The target is a DUF4160 domain-containing protein from Alphaproteobacteria.

Target sequence (residues unprefixed): MATVFHSQRRYRVVVYSNDHPPSHVHVLGKGCEARYRLNCPDGPVSLWDYEGDWAFRHIVELGEEIAARLEACCAAWSRIHG

Starting antibody Fv (heavy chain H:, light chain L:, each numbered sequentially): VH: EVQLVQSGPELKKPGASVKVSCKASGYPSPIYLINWVRQAPGQGLEWMGWIFHHGNKRTYADDFKGRFVFSLDTSVSTAYLQISSLKAEDTAVYYCERAPSGDNWGQGTLVTVSS VL: DIQVTQSPSSLSASVGDRVTITCITSTDIDDYLNWYQQKPGKVPKLLISGSSPLQPGVPSRFSGSGSGTDFTLTISSLQPEDVATYYCLQEGGTYFTFGQGTKVEIK

Here is the predicted structure of the unmutated complex.
Amino acid sequence: MATVFHSQRRYRVVVYSNDHPPSHVHVLGKGCEARYRLNCPDGPVSLWDYEGDWAFRHIVELGEEIAARLEACCAAWSRIHG
Amino acid sequence: EVQLVQSGPELKKPGASVKVSCKASGYPSPIYLINWVRQAPGQGLEWMGWIFHHGNKRTYADDFKGRFVFSLDTSVSTAYLQISSLKAEDTAVYYCERAPSGDNWGQGTLVTVSS
Amino acid sequence: DIQVTQSPSSLSASVGDRVTITCITSTDIDDYLNWYQQKPGKVPKLLISGSSPLQPGVPSRFSGSGSGTDFTLTISSLQPEDVATYYCLQEGGTYFTFGQGTKVEIK
């Protein structure tokens, strides 16, 4: 597991070493988890699925934060999964 | 450029139905939540609820449970508000607003319900 | 659900005056409070999202503060173009709630 960044709401955005394509990140925090497809290299970042009692405003905000850091997220995926 | 464009004004009789559309254009992200907001003539803003793009998740404020239905057609980037069994007190401007919080409101749709 | 009390409901002030508008929530909402401006005949405009961050293009005379239950919008030096109704919106719970609005006028 590699942390790509922490969100402004203190969610943790990570890439797992044992994940499979398509390229994606996991977001963890507040008892919740979500997966976002990256669609590397150009996006768009899309929501794959989520689990837990989410504040959906946070899901939408996280999508924007991940999109703003798409290059870093795609680099982390590529470094791990090649 | 990013826009929310709503359908035009409606004049209806009590008991009829109306469907207001809110078309998004210029948005790069497919992750969004649409708020619906009502403003009766001379009154304040009233939050009606939201619809989330994923999984048909919807929330309605208590006063809007029943006759008010939100829907999405993601293939044309359009949100809809349907109001059934229209009453005179439904006369208002109806706004859509796209979260996350950007300065992005539709221009409003006046719905007038009059005998 | 979360109650919001916005005050005052209206005010009249002179150009250059400092204007303060408050919203108080019935429960702690952290910083999940937005401020909107609506000029007569216009659509609402977001000024502040998340208690204090100003939106791009909003004049620096506007500021927001607070967290928890007590929130304030301040106009440091009222200008003629600030004549509007101002609303807070709490987004801390499942249901969102607008304040009742504050109508700001020039004396």
């Amino acid at each position: 597991m590699a942390t790509v960044f922490h969100s402004q709401r203190r969610y943790r955005v990570v890439v797992y070493s044992n994940d499979h394509p398509p390229s994606h990140v996991h977001v963890l925090g507040k008892g919740c988890e979500a997966r976002y497809r990256l669609n590397c290299p150009d996006g768009p970042v899309s929501l794959w699925d989520y689990e837990g009692d989410w504040a959906f405003r946070h899901i939408v905000e996280l999508g924007e934060e991940i999109a703003a850091r798409l290059e870093a997220c795609c680099a982390a995926w590529s470094r791990i999964h090649g | 450029e990013v826009q929310l464009v709503q359908s035009g004004p409606e004049l209806k009789k009590p008991g009829a139905s109306v469907k207001v559309s809110c078309k998004a254009s210029g948005y790069p992200s497919p992750i969004y939540l649409i708020n619906w907001v009502r403003q009766a003539p001379g009154q304040g803003l009233e939050w009606m609820g939201w619809i989330f793009h994923h999984g048909n998740k919807r929330t309605y404020a208590d006063d809007f449970k029943g006759r008010f239905v939100f829907s999405l057609d993601t293939s044309v980037s359009t949100a809809y508000l349907q109001i059934s069994s229209l009453k005179a007190e439904d006369t208002a401007v109806y706004y859509c607003e796209r979260a996350p919080s950007g300065d992005n409101w539709g221009q409003g749709t006046l719905v007038t319900v009059s005998s | 659900d979360i109650q919001v009390t916005q005050s005052p409901s209206s005010l009249s002030a002179s150009v250059g005056d400092r204007v303060t508008i408050t919203c108080i929530t019935s429960t702690d909402i952290d910083d999940y409070l937005n401020w909107y401006q609506q000029k007569p005949g216009k659509v609402p405009k977001l000024l502040i999202s998340g208690s204090s961050p100003l939106q791009p293009g909003v004049p620096s005379r506007f500021s927001g503060s607070g967290s928890g239950t007590d929130f304030t919008l301040t106009i440091s030096s009222l200008q003629p173009e600030d004549v509007a109704t101002y609303y807070c919106l709490q987004e801390g719970g499942t249901y969102f709630t607008f304040g009742q609005g504050t109508k700001v006028e020039i004396k």

Nothing here is measured; every structure and outcome is a prediction.

Problem: Does H:Ile31Ala + H:Trp50Phe + H:His53Val improve complementarity with the target? In CDR-H1, H:Ile31 nestles against Tyr36, Val45, Ser46, Leu47 and Val60; in CDR-H2, H:Trp50 touches Phe56 and H:His53 touches Leu47.

Solution: No, predicted binding worsens. Phenylalanine keeps Phe56, but alanine reaches only Leu47 and valine has no steady partner, probably leaving a hydrophobic patch underfilled.

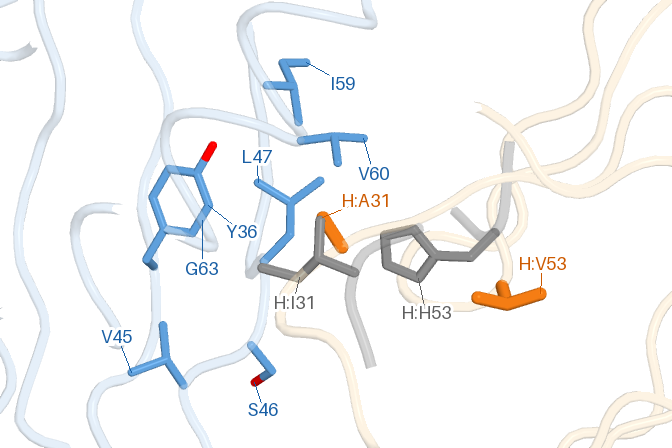
H:Ile31Ala + H:His53Val near Tyr36, Leu47 and Val60, with old side chains gray, new ones orange and target residues blue. These views use one predicted model apiece and draw its polar contacts as dashes; the discussion ignores those that don't recur across predictions.

Problem: Say whether H:Ala99Ile + H:Ser101Leu + L:Gly92Tyr raises binding. Of these CDR3 residues, only H:Ala99 reaches the target, grazing Val60.

Solution: It does, by prediction, and this becomes the current lead. Isoleucine rests against Arg57 and Val60, while the other two make no steady contact. Added packing may help, though no mutation is isolated.

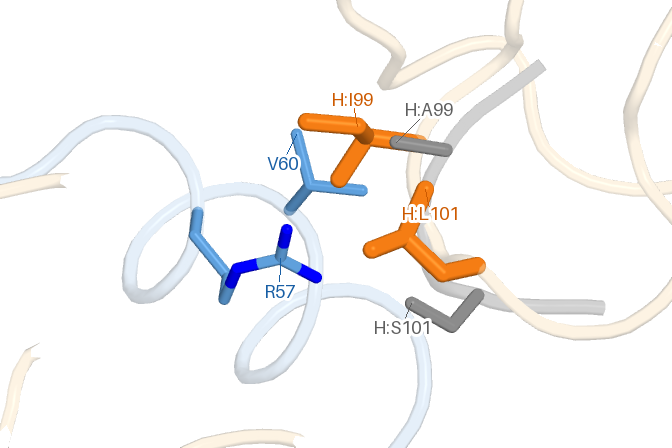
H:Ala99Ile + H:Ser101Leu with Arg57 and Val60.

Problem: Does H:Pro30Val + H:Phe52Tyr + H:Leu101Met strengthen binding? H:Pro30 touches Ser46, H:Phe52 lies against Leu47, Phe56, Ile59 and Val60, and H:Leu101 has no steady partner.

Solution: No, predicted binding gets much weaker. The variant cannot be placed reliably, so contacts offer no explanation; a hydroxyl may suit that nonpolar patch poorly.

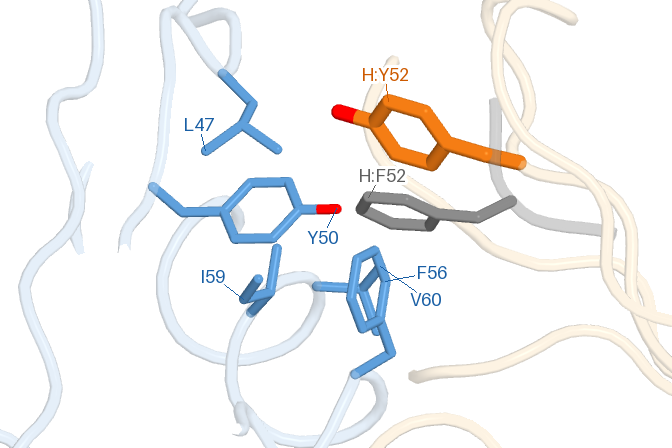
H:Phe52Tyr with Leu47, Phe56, Ile59 and Val60.

Problem: Were the binder to carry H:His53Thr + H:His54Ile + L:Ser49Gln, how would it fare? Both histidines touch Leu47, H:His54 hydrogen-bonds to the Trp48 backbone, and framework L:Ser49 bonds to Arg9.

Solution: Likely far worse than the current lead. Isoleucine keeps Leu47, threonine loses it, and glutamine only skims Arg57 and Glu61. Losing both hydrogen bonds plausibly contributes.

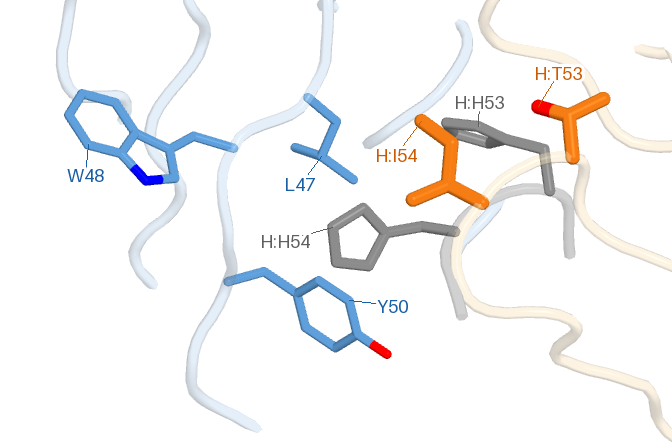
H:His54Ile + H:His53Thr near Leu47, Trp48 and Tyr50.

Problem: Does H:Pro30Leu + H:Tyr32Ala + H:His54Trp improve the fit? H:Pro30 meets Ser46, H:Tyr32 grazes Val60, and H:His54 engages Leu47 and the Trp48 backbone.

Solution: No, modelled binding worsens sharply. Tryptophan bonds to the Leu47 backbone and touches Tyr50, but leucine loses Ser46, and H:Ile31 and H:His53 lose Leu47. The larger ring may displace its neighbors.

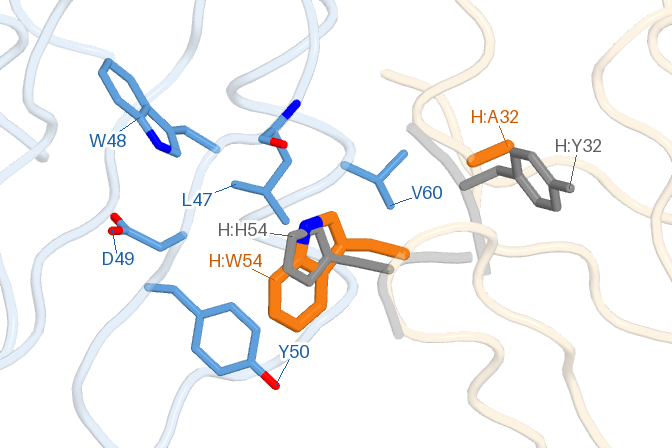
H:His54Trp + H:Tyr32Ala with Leu47, Trp48, Tyr50 and Val60.

Problem: Say whether H:Ile31Thr + H:His54Asp + L:Ser49Glu raises binding. The existing residues engage the patch around Leu47, the Trp48 backbone and Arg9, respectively.

Solution: It doesn't; predicted binding falls steeply, and no dependable arrangement emerges. Polar groups beside Leu47 may be costly to bury.

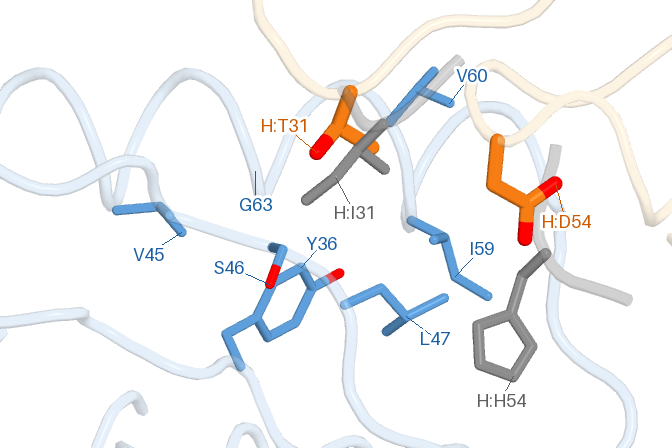
H:Ile31Thr + H:His54Asp with Tyr36, Leu47 and Val60.

Problem: Does H:Pro28Phe + H:Tyr32Pro + H:Leu33His strengthen binding? Within CDR-H1, H:Pro28 has no steady partner, H:Tyr32 grazes Val60 and H:Leu33 touches Phe56.

Solution: No, computed binding gets far weaker. The new contacts are uncertain; relocating a proline could distort the loop.

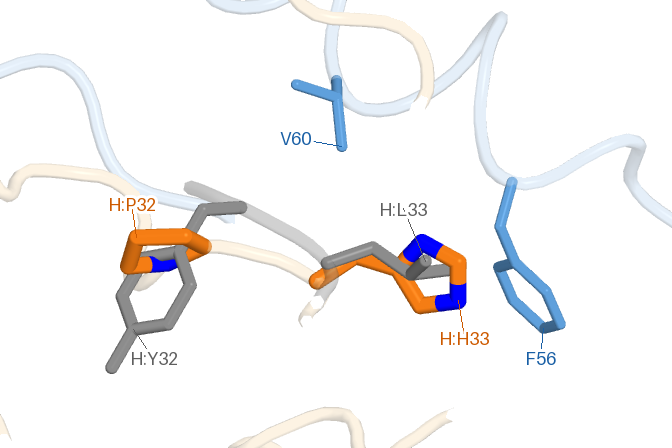
H:Leu33His + H:Tyr32Pro overlaid on the earlier pose, with Phe56 and Val60.

Problem: How would the binder fare with H:Ile31Ser alone? The isoleucine spans Tyr36, Val45, Ser46, Leu47 and Val60.

Solution: Likely far worse than the current lead. Serine keeps only Leu47 of those partners and bonds to the Ile59 backbone. This step suggests that a hydrogen bond cannot replace hydrophobic bulk here.

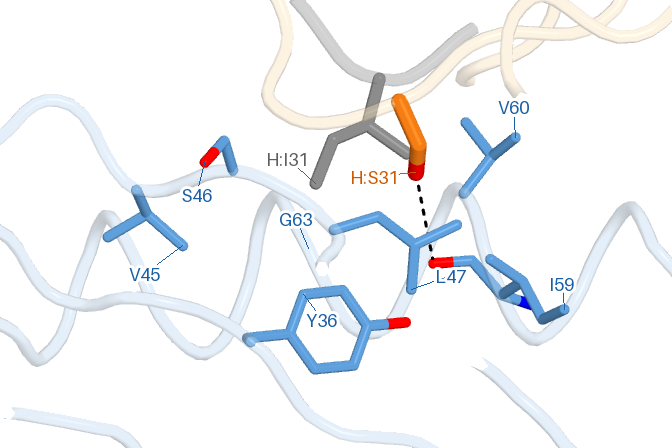
H:Ile31Ser with Tyr36, Leu47, Ile59 and Val60.

Problem: Does H:Pro30Trp + H:Tyr32Phe + H:Phe52Ile improve complementarity? H:Pro30 meets Ser46, H:Tyr32 skims Val60, and H:Phe52 covers the patch around Phe56.

Solution: No, predicted binding worsens greatly. Tryptophan reaches Ser46, Val60 and Gly63, but the binder shifts, H:Ile52 makes only glancing contacts, and H:Ile31 loses Tyr36, Val45 and Ser46. Tryptophan may crowd H:Ile31 out.

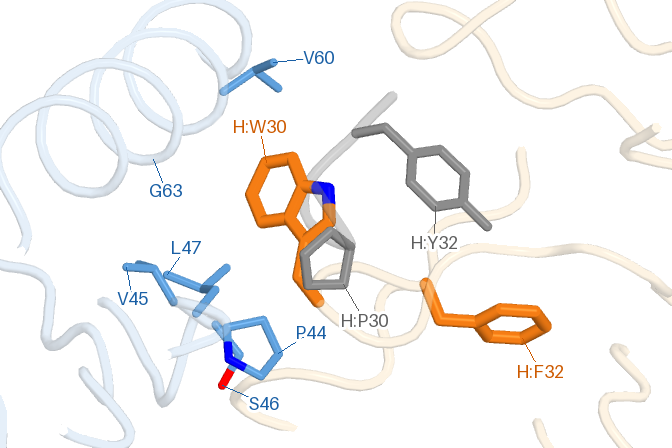
H:Pro30Trp + H:Tyr32Phe with Ser46, Leu47, Val60 and Gly63.

Problem: Say whether H:His53Asn raises binding. This histidine leans on Leu47.

Solution: It doesn't; it lowers predicted binding. Asparagine finds no steady partner, and H:His54 loses its bond to Trp48, suggesting that the ring also helps position its neighbor.

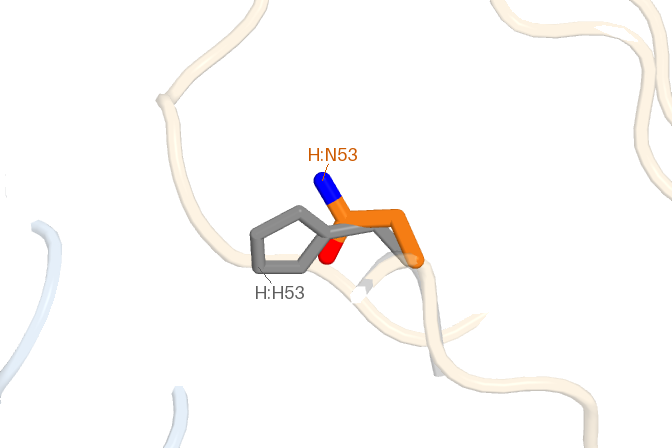
H:His53Asn, with the old binder overlaid on the new pose and no target residue near enough to draw.

Problem: Does L:Asp31Tyr + L:Tyr32Phe + L:Ser49Phe strengthen binding? In CDR-L1, L:Asp31 grazes Arg9 and L:Tyr32 touches Ala55 and His58; L:Ser49 hydrogen-bonds to Arg9.

Solution: No, modelled binding gets weaker. The new rings lie against Arg9, His58 and Arg57, but the serine's bond is gone. This basic surface probably prefers polar partners.

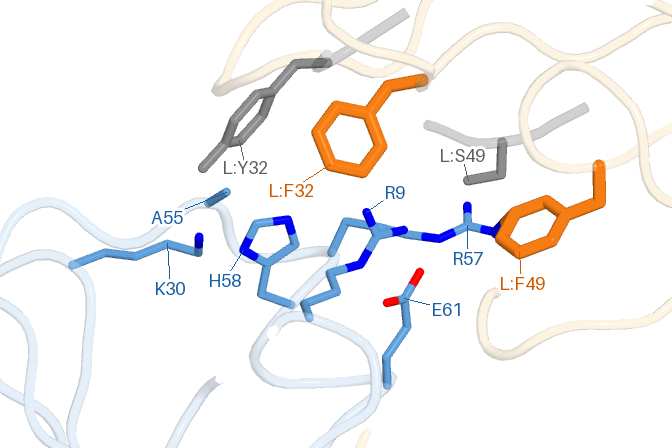
L:Tyr32Phe + L:Ser49Phe with Arg9, Arg57 and His58.

Problem: Were the binder to carry H:Pro100Gly, how would it fare? This CDR-H3 proline sits against Val60 and Glu64.

Solution: Likely better, and it becomes the current lead. Glycine only brushes the target, but H:Arg98 gains a salt bridge to Glu64, while H:Leu101 touches Glu61 and bonds to Glu64 through its backbone. Flexibility probably lets the loop settle against the helix.

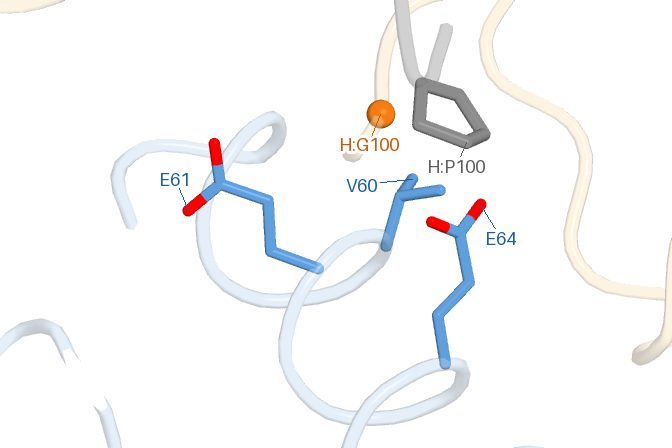
H:Pro100Gly with Val60, Glu61 and Glu64.

Problem: Does L:Gly50Ser improve the fit? This CDR-L2 glycine just reaches Arg9.

Solution: No, predicted binding is essentially unchanged, so glycine stays. Serine hydrogen-bonds to Arg9, perhaps merely replacing bonds to water.

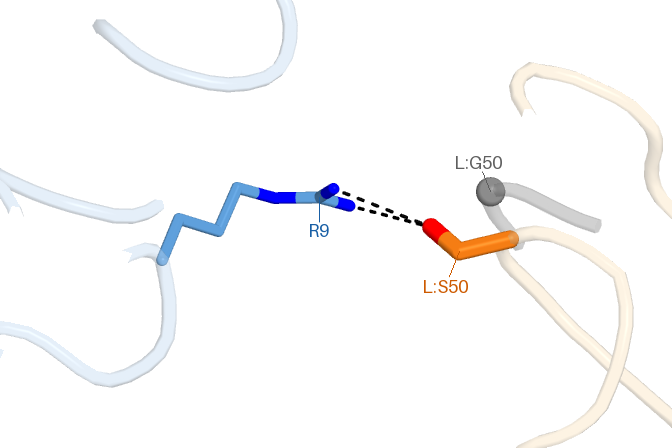
L:Gly50Ser beside Arg9.

Problem: Say whether L:Glu91Lys raises binding. This CDR-L3 glutamate forms a salt bridge with Arg57.

Solution: It doesn't; it lowers computed binding. Lysine bonds to Arg57 only through its own backbone, and the lost charge pairing is the likely cost.

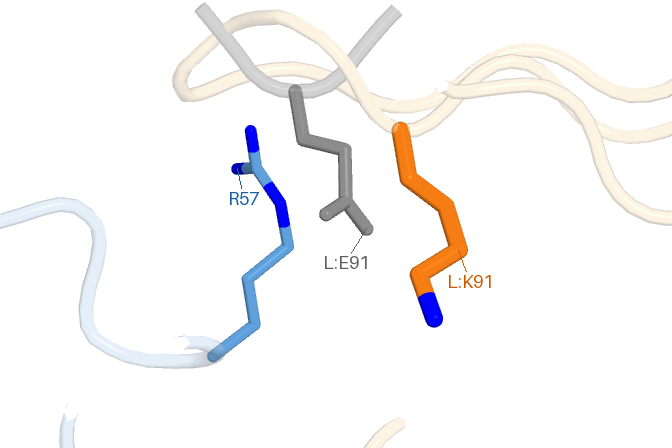
L:Glu91Lys beside Arg57.

Problem: Does H:Gly55Leu + L:Tyr32Arg + L:Ser51Ala strengthen binding? L:Tyr32 touches Ala55; the other two, both in CDR2 loops, lack steady contacts.

Solution: Yes, it strengthens predicted binding and becomes the current lead. Arginine keeps Ala55, forms a salt bridge with Asp53 and bonds to the Asp53 and Trp54 backbones. Leucine meets Phe56, while alanine stays clear. The arginine, the leucine or both could explain the gain.

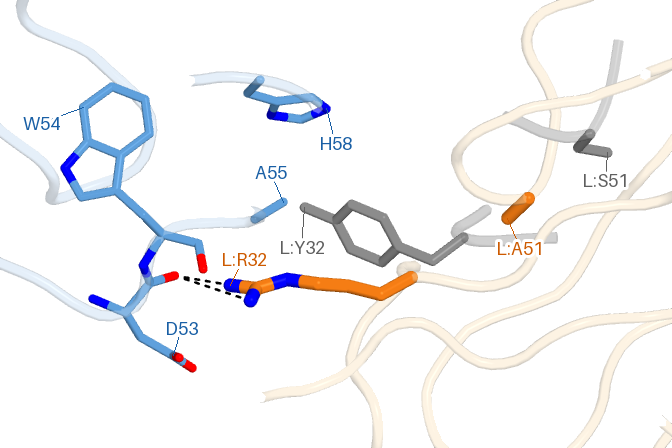
L:Tyr32Arg + L:Ser51Ala with Asp53, Trp54 and Ala55.

Problem: How would the binder fare with H:Arg98Asn + L:Glu91Val + L:Gly93His? H:Arg98 pairs with Glu64, L:Glu91 pairs with Arg57, and L:Gly93 skims Phe56.

Solution: Likely far worse than the current lead. Histidine touches Asp53, but both salt bridges vanish, as does the one from L:Arg32 to Asp53. Lost charge complementarity is the probable cause.

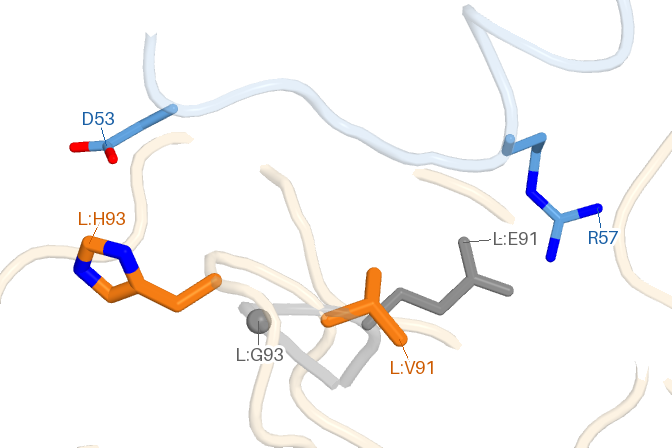
L:Gly93His + L:Glu91Val with Asp53 and Arg57.

Problem: Does L:Pro53Arg improve complementarity? This CDR-L2 proline grazes Arg9.

Solution: No, predicted binding worsens. The new positive charge sits close to Arg9, probably repelling it, and L:Ser49 loses hydrogen bonds to Arg9 and Arg57.

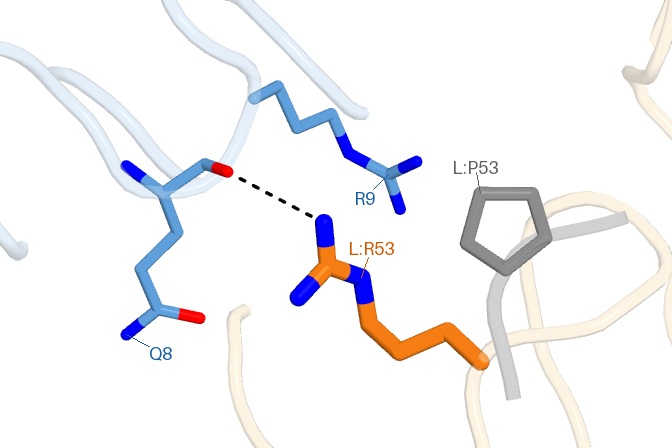
L:Pro53Arg with Gln8 and Arg9.

Problem: Say whether H:Tyr32Thr + L:Tyr92Ser + L:Thr94Ser raises binding. H:Tyr32 skims Val60, L:Tyr92 touches and hydrogen-bonds to Asp53, and L:Thr94 rests on Phe56.

Solution: It doesn't; predicted binding is about flat, and the current lead stays. Those contacts fade or vanish while H:Leu33 gains Val60, so they may be dispensable or compensated.

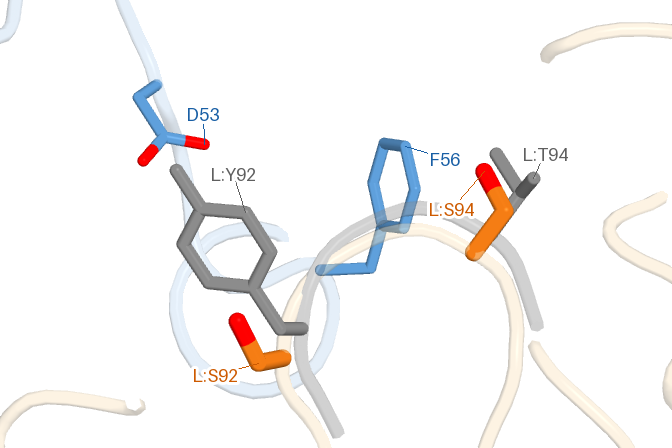
L:Thr94Ser + L:Tyr92Ser with Asp53 and Phe56.

The best design carries H:Gly55Leu + H:Ala99Ile + H:Pro100Gly + H:Ser101Leu + L:Tyr32Arg + L:Ser51Ala + L:Gly92Tyr. It is predicted to bind far better than the start, with a confidently modelled interface.

Final sequence: VH: EVQLVQSGPELKKPGASVKVSCKASGYPSPIYLINWVRQAPGQGLEWMGWIFHHLNKRTYADDFKGRFVFSLDTSVSTAYLQISSLKAEDTAVYYCERIGLGDNWGQGTLVTVSS VL: DIQVTQSPSSLSASVGDRVTITCITSTDIDDRLNWYQQKPGKVPKLLISGASPLQPGVPSRFSGSGSGTDFTLTISSLQPEDVATYYCLQEYGTYFTFGQGTKVEIK

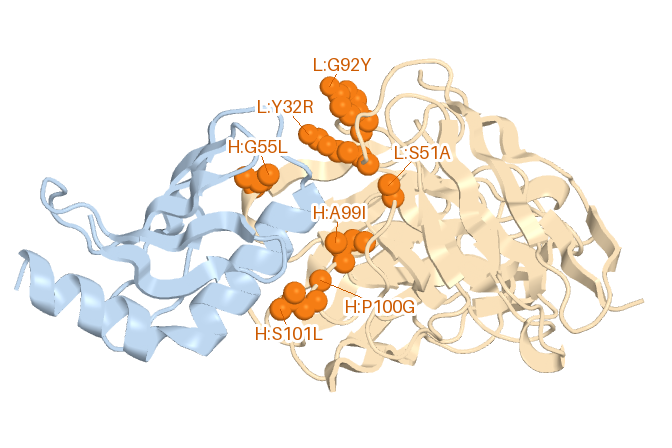
The final complex, with the target pale blue, the binder pale orange and mutated side chains as orange spheres.

The predictions favor a hydrophobic center flanked by matched charges. H:Ile31 supplies nonpolar bulk against Tyr36, Leu47 and Val60, while H:Trp50, H:Phe52 and H:Leu55 cover Phe56. Histidines suit H:53 and H:54, the latter bonding to the target strand's backbone. Glycine at H:100 appears to let H:Arg98 and H:Leu101 engage the helix around Glu64. The light chain does best with an acid at L:91 for Arg57, arginine at L:32 for Asp53, and a small hydrogen-bonding residue at L:49.

They disfavor small or polar residues at H:31 and positive charge near Arg9 or Arg57. Larger residues at H:30 and replacements of H:Phe52 also fare badly, though only tried alongside other mutations.